# A minibinder against an SRPBCC family protein

The target was an SRPBCC family protein from a Solirubrobacterales bacterium.

Target sequence: MGPVFTEVDVDAPREEIFEYLMDFDTRPFLYGDSVEKFRLLRLDSRGIGAGARWQFKRKKAWADSAITSAEKPRRISERGVTGRYNKTATGTEWEMEESSTGVTKVRISYWTVPTGLAKMLDRMTGGAGWHRRRLNKAGQRLRDAVESGREEKVDVPVAGGNRHATGVA

Starting binder: MNFEDYVLNPEQEAEMEEYVELIEKKLLGNGKVSEEDKKELLAYFKPLGTTLGDIAADMVTVVYEDRKDQ

Predicted starting complex, target first:
Amino acid sequence: MGPVFTEVDVDAPREEIFEYLMDFDTRPFLYGDSVEKFRLLRLDSRGIGAGARWQFKRKKAWADSAITSAEKPRRISERGVTGRYNKTATGTEWEMEESSTGVTKVRISYWTVPTGLAKMLDRMTGGAGWHRRRLNKAGQRLRDAVESGREEKVDVPVAGGNRHATGVA
Amino acid sequence: MNFEDYVLNPEQEAEMEEYVELIEKKLLGNGKVSEEDKKELLAYFKPLGTTLGDIAADMVTVVYEDRKDQ
């Protein structure tokens, strides 16, 4: 599926938006009611290797996603798995480009990489529109959070309780 | 059915491509999906008595359920 994308202008420098997005604690707010059962995969929610698990409201599809690379202040790349059986490769990309002094254009992209028969089925299913609307809402919430100076940190449950996620590099 | 793990050989891929094109044409070709079109496709695929025919029937059901609320 996809890629689908949205763009939003945020009245803030790229560095501020980058630092906001490097913390996975922000995702429950950005994704809002589009996701359920949100859990951090490790106690430290910030940086490369930080990630979460959640369930999309659409078809109750699971998703695991983590920051796999970043180029400060321009780009944050998330990779993971999604789908009914939690095996479909997926990606999310956050790109920050200065559009004018003190204003950043943020592009959010989302895609999945189906395999086998799922590739043929993906041609016929309409999830792209739902995900595009989800990204539009996330972009608006990102703009609102950064421009208000409001820190949207909430207590987010961590998979496995108080332990570090296995395999943190 | 877990469609992601099902691997086809080239002949099976060609056969499934024909079935997928038929589903696209008959179920999706009129904008909104209809239960009548779903029933017609199932009445075509189920009697084939083949694994690929059964897979195509499952695809019809999945696509109908995905699209009926859009």

All structures and binding effects here were computed, and experiments might tell a different story.

## Helix 1 and the flanking contacts

The first design combined Leu8Arg and Val20His, and predicted affinity fell sharply. In the parent, Leu8 of the N-terminal loop lay against the target's Leu117, and Val20 of helix 1 against its Met120 and Met124. The mutant could not be placed reliably. Polar side chains probably suited this greasy surface poorly, though either mutation could have been responsible.

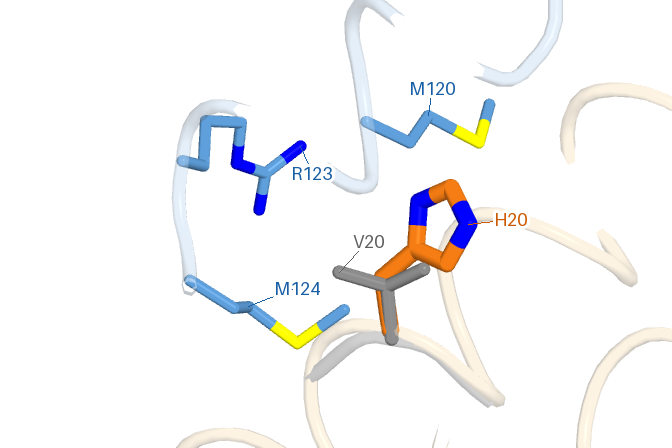
Val20His near the target's Met120, Arg123 and Met124, with the variant laid onto the parent's pose (old side chain gray, new orange, target blue). Throughout, dashed lines are the polar contacts of just the one model drawn; the text follows the consensus of the predictions, so the two can differ.

Val20Leu with Leu28Trp was inferior by the score. Leu20 reached the target's Leu121 as well as both methionines, and Trp28 still touched Met124. However, the binder's Ile23 and Arg67 lost hold of Met124, and its Val62 left Leu121. The extra bulk may have crowded out these neighbours.

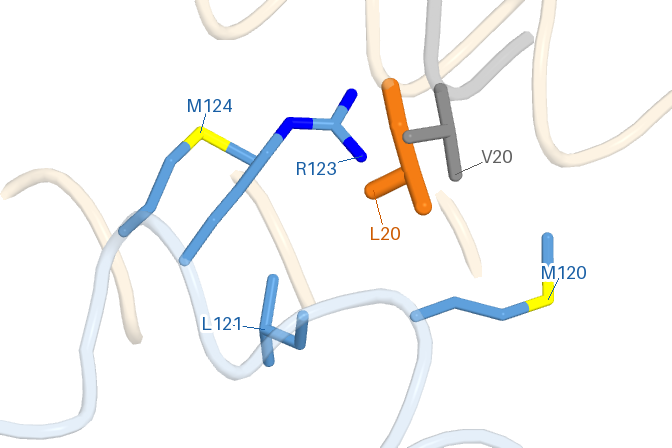
Val20Leu beside the target's Met120, Leu121, Arg123 and Met124.

Glu4Leu and Asp66Trp left predicted affinity about level, so the parent stayed. Leu4 traded hydrogen bonds to the target's Thr88 and Thr115 for contact with Leu117, while the binder's Asn2 and Phe3 lost some packing. In helix 3, Trp66 lay against the target's Arg58 and Lys59, where aspartate had made salt bridges. Nonpolar contact perhaps made up for the lost polar bonds.

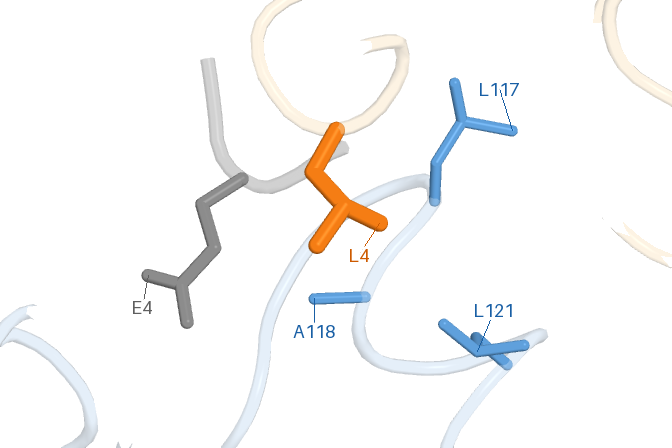
Glu4Leu near the target's Leu117, Ala118 and Leu121, with the old binder laid onto the new pose.

With Glu21Tyr and Asp66Lys, predicted affinity dropped. The binder's Glu21 had only grazed the target's Arg123, and tyrosine found no lasting partner. Lys66 still touched the target's Lys59 and Thr125, but replaced both salt bridges with a positive charge in an already basic patch, the likelier source of the loss.

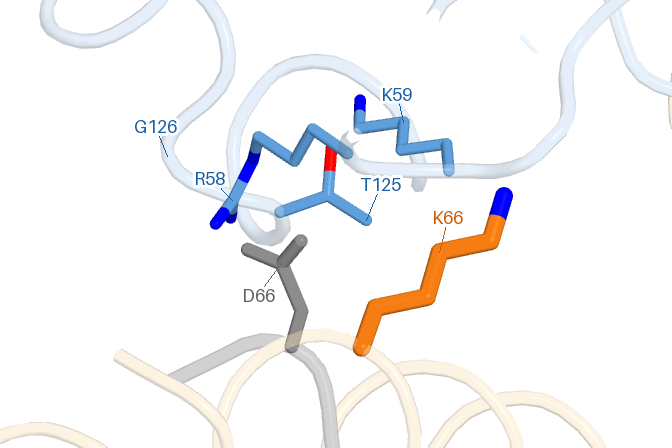
Asp66Lys among the target's Arg58, Lys59, Thr125 and Gly126.

The design carrying Ile23Gln and Glu24His came out inferior by the score. Both original helix 1 residues had touched the target's Met124, and Glu24 had also paired with Arg123. Neither replacement kept a stable contact, and the binder's Asp66 lost its bridge to the target's Lys59. New contacts from the N-terminal loop apparently did not compensate.

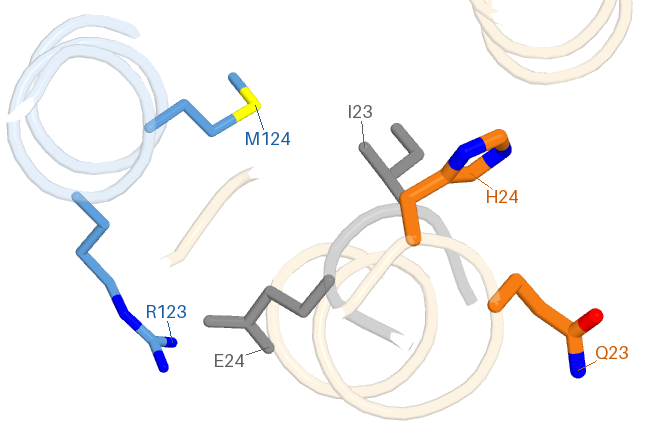
Ile23Gln and Glu24His opposite the target's Arg123 and Met124.

## The N-terminal loop and its neighbours

Leu8Tyr together with Glu13Ser brought a large fall in predicted affinity. No dependable pose emerged. The binder's Glu13 had merely brushed the target's Met120, whereas Leu8 rested on Leu117. Both designs that replaced Leu8 had now lost their pose, suggesting a need for a compact aliphatic residue, although neither changed it alone.

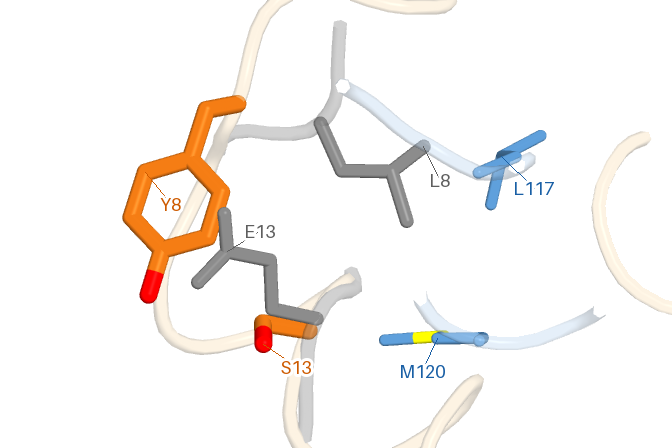
Leu8Tyr and Glu13Ser near the target's Leu117 and Met120, with the variant laid onto the parent's pose.

Glu4Asp plus Glu13Lys made little difference to the score and was not kept. The shorter Asp4 gave up glutamate's hydrogen bonds and only skimmed the target around Thr88 and Thr115. Lys13 stayed at the fringe of the target's Met120. Tolerance of this charge reversal pointed further toward Leu8 as the sensitive position in the previous design.

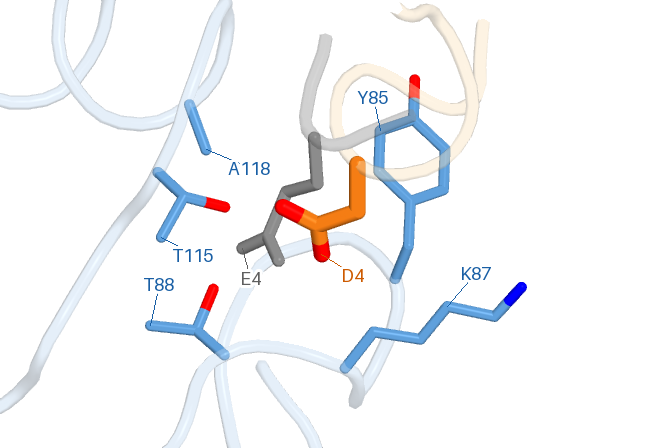
Glu4Asp near the target's Tyr85, Lys87, Thr88, Thr115 and Ala118.

After Tyr6Phe and Leu28Gln, predicted affinity was essentially unchanged, as was the choice of parent. Phe6 kept its ring on the target's Leu117 and added a hydrogen bond between their backbones, while Gln28 let go of Met124. Either the binder's Tyr6 hydroxyl and Leu28 contact both mattered little, or a gain cancelled a loss.

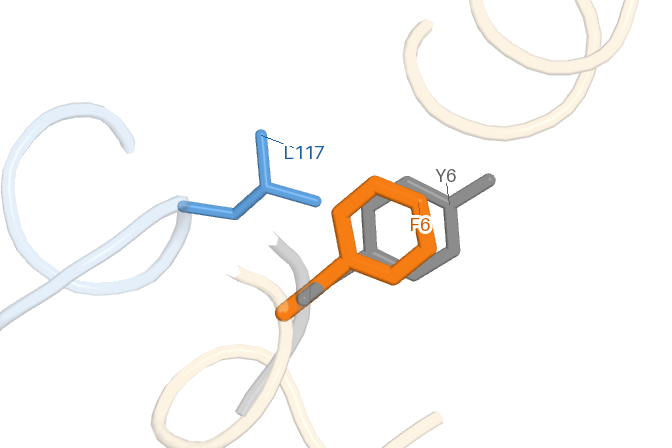
Tyr6Phe against the target's Leu117.

Glu4Asp returned alongside Val63Ile, and this design was inferior by the score. Here Asp4 did hydrogen-bond to the target's Thr88 and Thr115. In helix 3, Ile63 extended valine's contact with the target's Met124 to Leu121, but the binder's Ile23 came off Met124. Since Asp4 had been tolerated earlier, crowding by Ile63 was the more plausible cause.

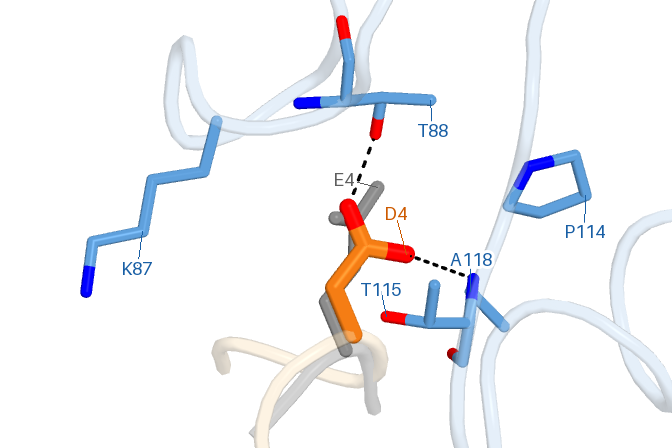
Glu4Asp beside the target's Lys87, Thr88, Pro114, Thr115 and Ala118.

Pairing Asp5Phe with Met59His sent predicted affinity steeply down. The binder's Asp5 had formed a salt bridge with the target's Lys87, and its Met59 had spanned Leu117 and Leu121. With no trustworthy pose, the cost could not be divided between losing the ion pair and setting a polar ring against leucines.

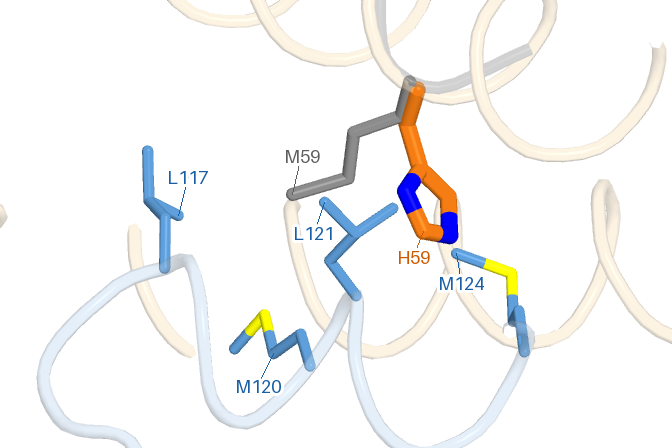
Met59His near the target's Leu117, Met120, Leu121 and Met124, with the variant laid onto the parent's pose.

## Helices 1 and 3 on the target helix

Glu21Gln and Val63Tyr lowered predicted affinity. Gln21, like glutamate, hardly reached the target's Arg123. Tyr63 stayed on Met124, but the binder's Leu28 and Arg67 lost that residue, and its Met59 slipped off Leu117. As with isoleucine, a larger side chain at position 63 seemed to displace other contacts.

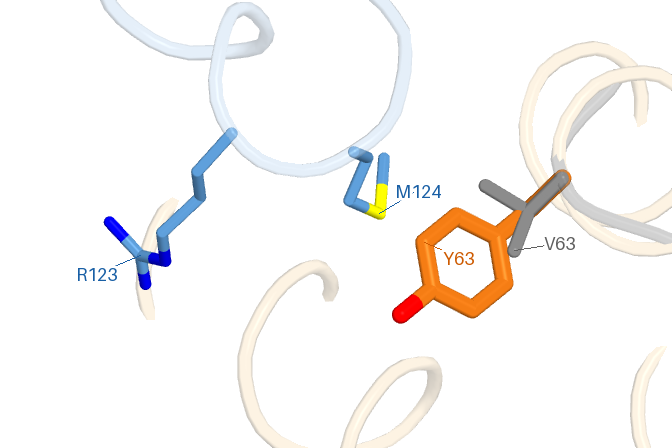
Val63Tyr by the target's Arg123 and Met124, with the old binder laid onto the new pose.

Asn2Leu combined with Met16Pro proved far inferior by the score. The parent's Asn2 had touched the target's Tyr85, and its Met16 had covered Leu117 and Met120. The mutant had no convincing pose. Proline lacks the amide hydrogen that a helix needs, so it may have distorted helix 1 while also removing methionine's reach.

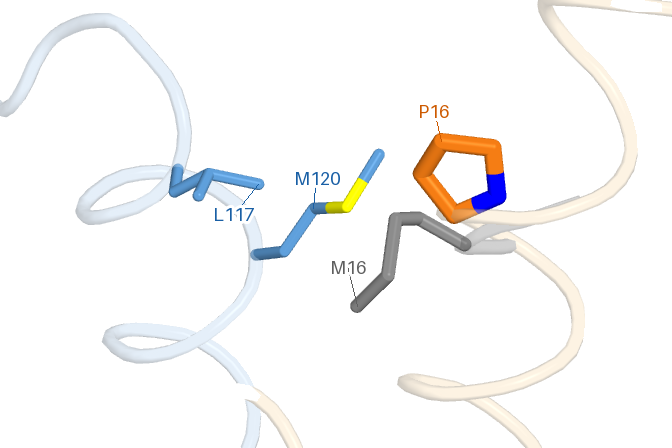
Met16Pro near the target's Leu117 and Met120, with the variant laid onto the parent's pose.

With Val62Ile and Gln70Asp, predicted affinity rose, and this design became the parent. Ile62 sat on the target's Leu121 as valine had, perhaps filling the space better. Neither residue at the binder's C-terminus held a steady contact. The binder's Glu4 exchanged its Thr88 hydrogen bond for packing on the target's Tyr85, and Phe3 left Ala118. These shifts did not clearly explain the gain.

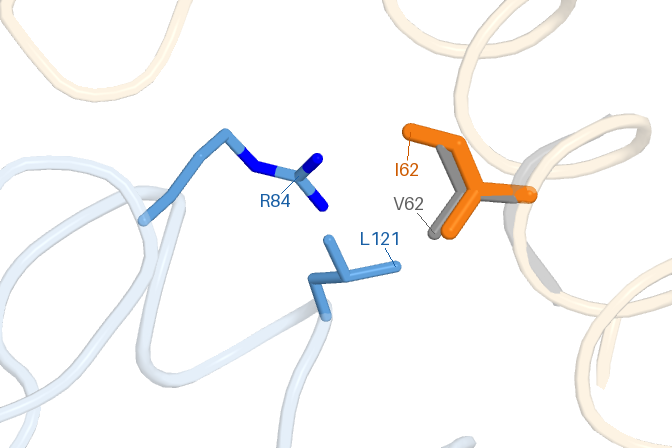
Val62Ile beside the target's Arg84 and Leu121.

Val20Ala and Leu28Ile gave a design inferior by the score to this new parent. Ile28 preserved contact with the target's Met124, but Ala20 reached only Met120. New backbone hydrogen bonds from the binder's Phe3 did not rescue it. Designs with larger, smaller and polar residues at position 20 had all lost ground, suggesting that valine fitted closely.

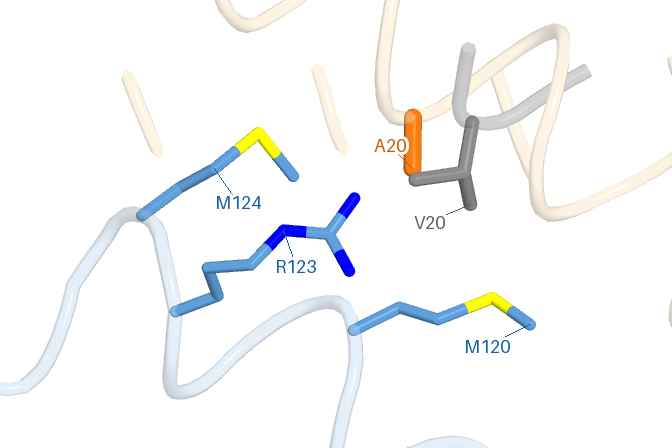
Val20Ala facing the target's Met120, Arg123 and Met124.

For Met16Ile with Arg67Tyr, the fall in predicted affinity was large. Ile16 kept the target's Leu117 but lost Met120. Tyr67 retained arginine's hydrogen bond to the Met124 backbone and added packing there, although the binder's Asp66 lost a hydrogen bond to the target's Gly126. As with proline, losing the long, flexible Met16 was a reasonable suspect, but not an isolated one.

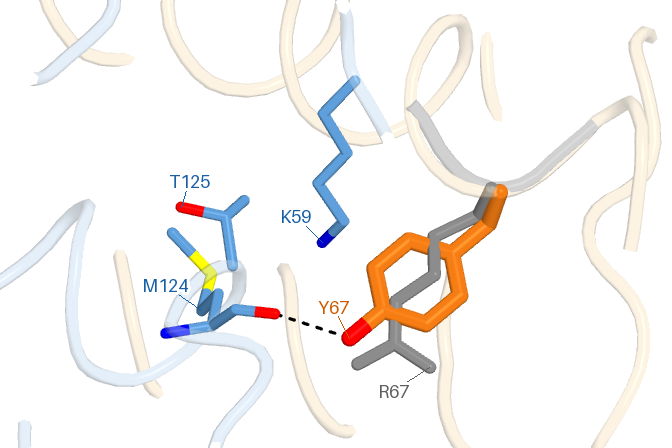
Arg67Tyr near the target's Lys59, Met124 and Thr125, with the old binder laid onto the new pose.

## The rim of the interface

Phe3Val and Glu4Lys reduced predicted affinity. Phenylalanine had bridged the target's Leu117 and Leu121, while Val3 touched only Leu117. Lys4 kept the target's Ala118 but lost Tyr85. Since leucine and aspartate had been tolerated at position 4, the missing ring may have mattered more, though a positive charge near the target's Lys87 could also have hurt.

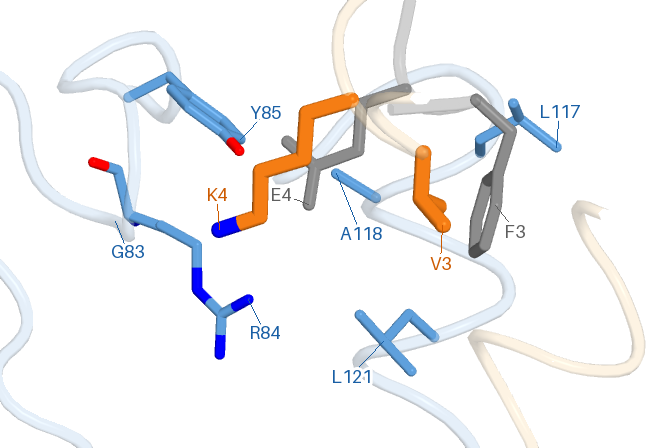
Phe3Val and Glu4Lys near the target's Gly83, Arg84, Tyr85, Leu117, Ala118 and Leu121.

The design with Val33Pro and Asp66Val was superior by the score and took over as parent. Binder position 33, in a loop, made no stable target contact before or after, though proline may have stiffened it. Val66 stayed on the target's Lys59 and Thr125 while surrendering the salt bridges and the Gly126 hydrogen bond. The binder's Ile62 gained the target's Arg84 and its Met1 bonded to Tyr85, although its Arg67 came close to the like-charged Arg58. Together with the tryptophan and lysine designs, this suggested that position 66 could do without an acid but disfavoured a base.

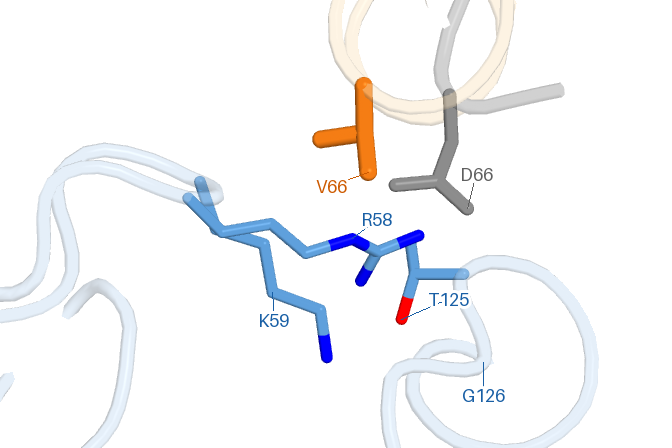
Asp66Val among the target's Arg58, Lys59, Thr125 and Gly126.

Glu24Met and Leu42Val held predicted affinity roughly steady and were not carried forward. Met24 lost the salt bridge to the target's Arg123 but stayed on Met124, and the binder's Glu17 gained contact with Met120. Position 42, in helix 2, remained off the interface. The bridge thus looked dispensable, hinting that lost Met124 packing had been the trouble with Ile23Gln and Glu24His.

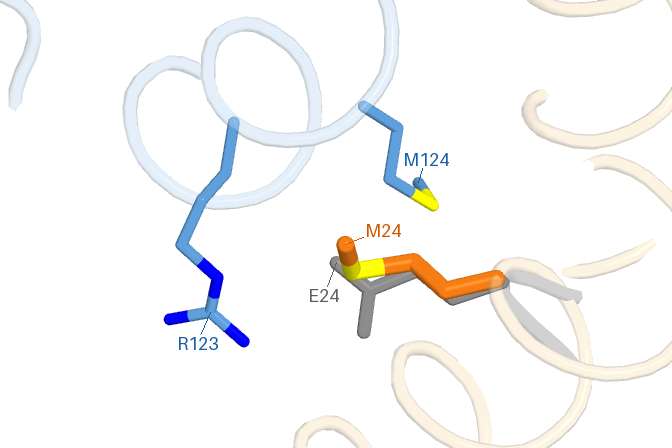
Glu24Met beside the target's Arg123 and Met124.

## The complex as a whole

The best design carried Val33Pro, Val62Ile, Asp66Val and Gln70Asp, and its predicted affinity stood far above that of the start. In its confidently modelled interface, Asp70 formed a salt bridge with the target's Arg58, a partner that Asp66 had once held.

Final binder: MNFEDYVLNPEQEAEMEEYVELIEKKLLGNGKPSEEDKKELLAYFKPLGTTLGDIAADMVTIVYEVRKDD

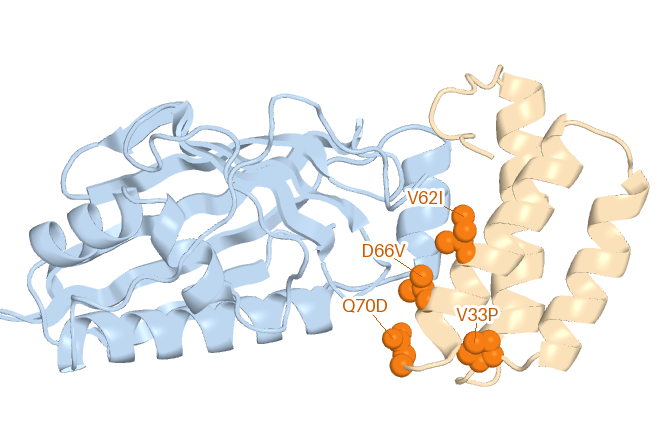
The final complex, with the target pale blue, the binder pale orange and side chains that differ from the start as orange spheres.

The predictions favoured a closely fitted hydrophobic cover over the target's Leu117, Met120, Leu121 and Met124. On the binder, this meant an aromatic ring at 3, leucine at 8, flexible methionines at 16 and 59, valines at 20 and 63, and isoleucines at 23 and 62. Position 6 accepted either tyrosine or phenylalanine. Because mutations came in pairs, each preference remained an inference.

Around that core, the favoured design kept the binder's Asp5 opposite the target's Lys87 and its Glu17 opposite Arg123, with a small nonpolar residue at 66 and an acid at 70 facing the basic patch. Binder positions 4, 13, 24 and 28 allowed some variation. The predictions argued against polar residues in the core, proline within helix 1, shorter side chains at 3, 16 or 20, extra bulk at 8, 20 or 63, and a positive charge at 66.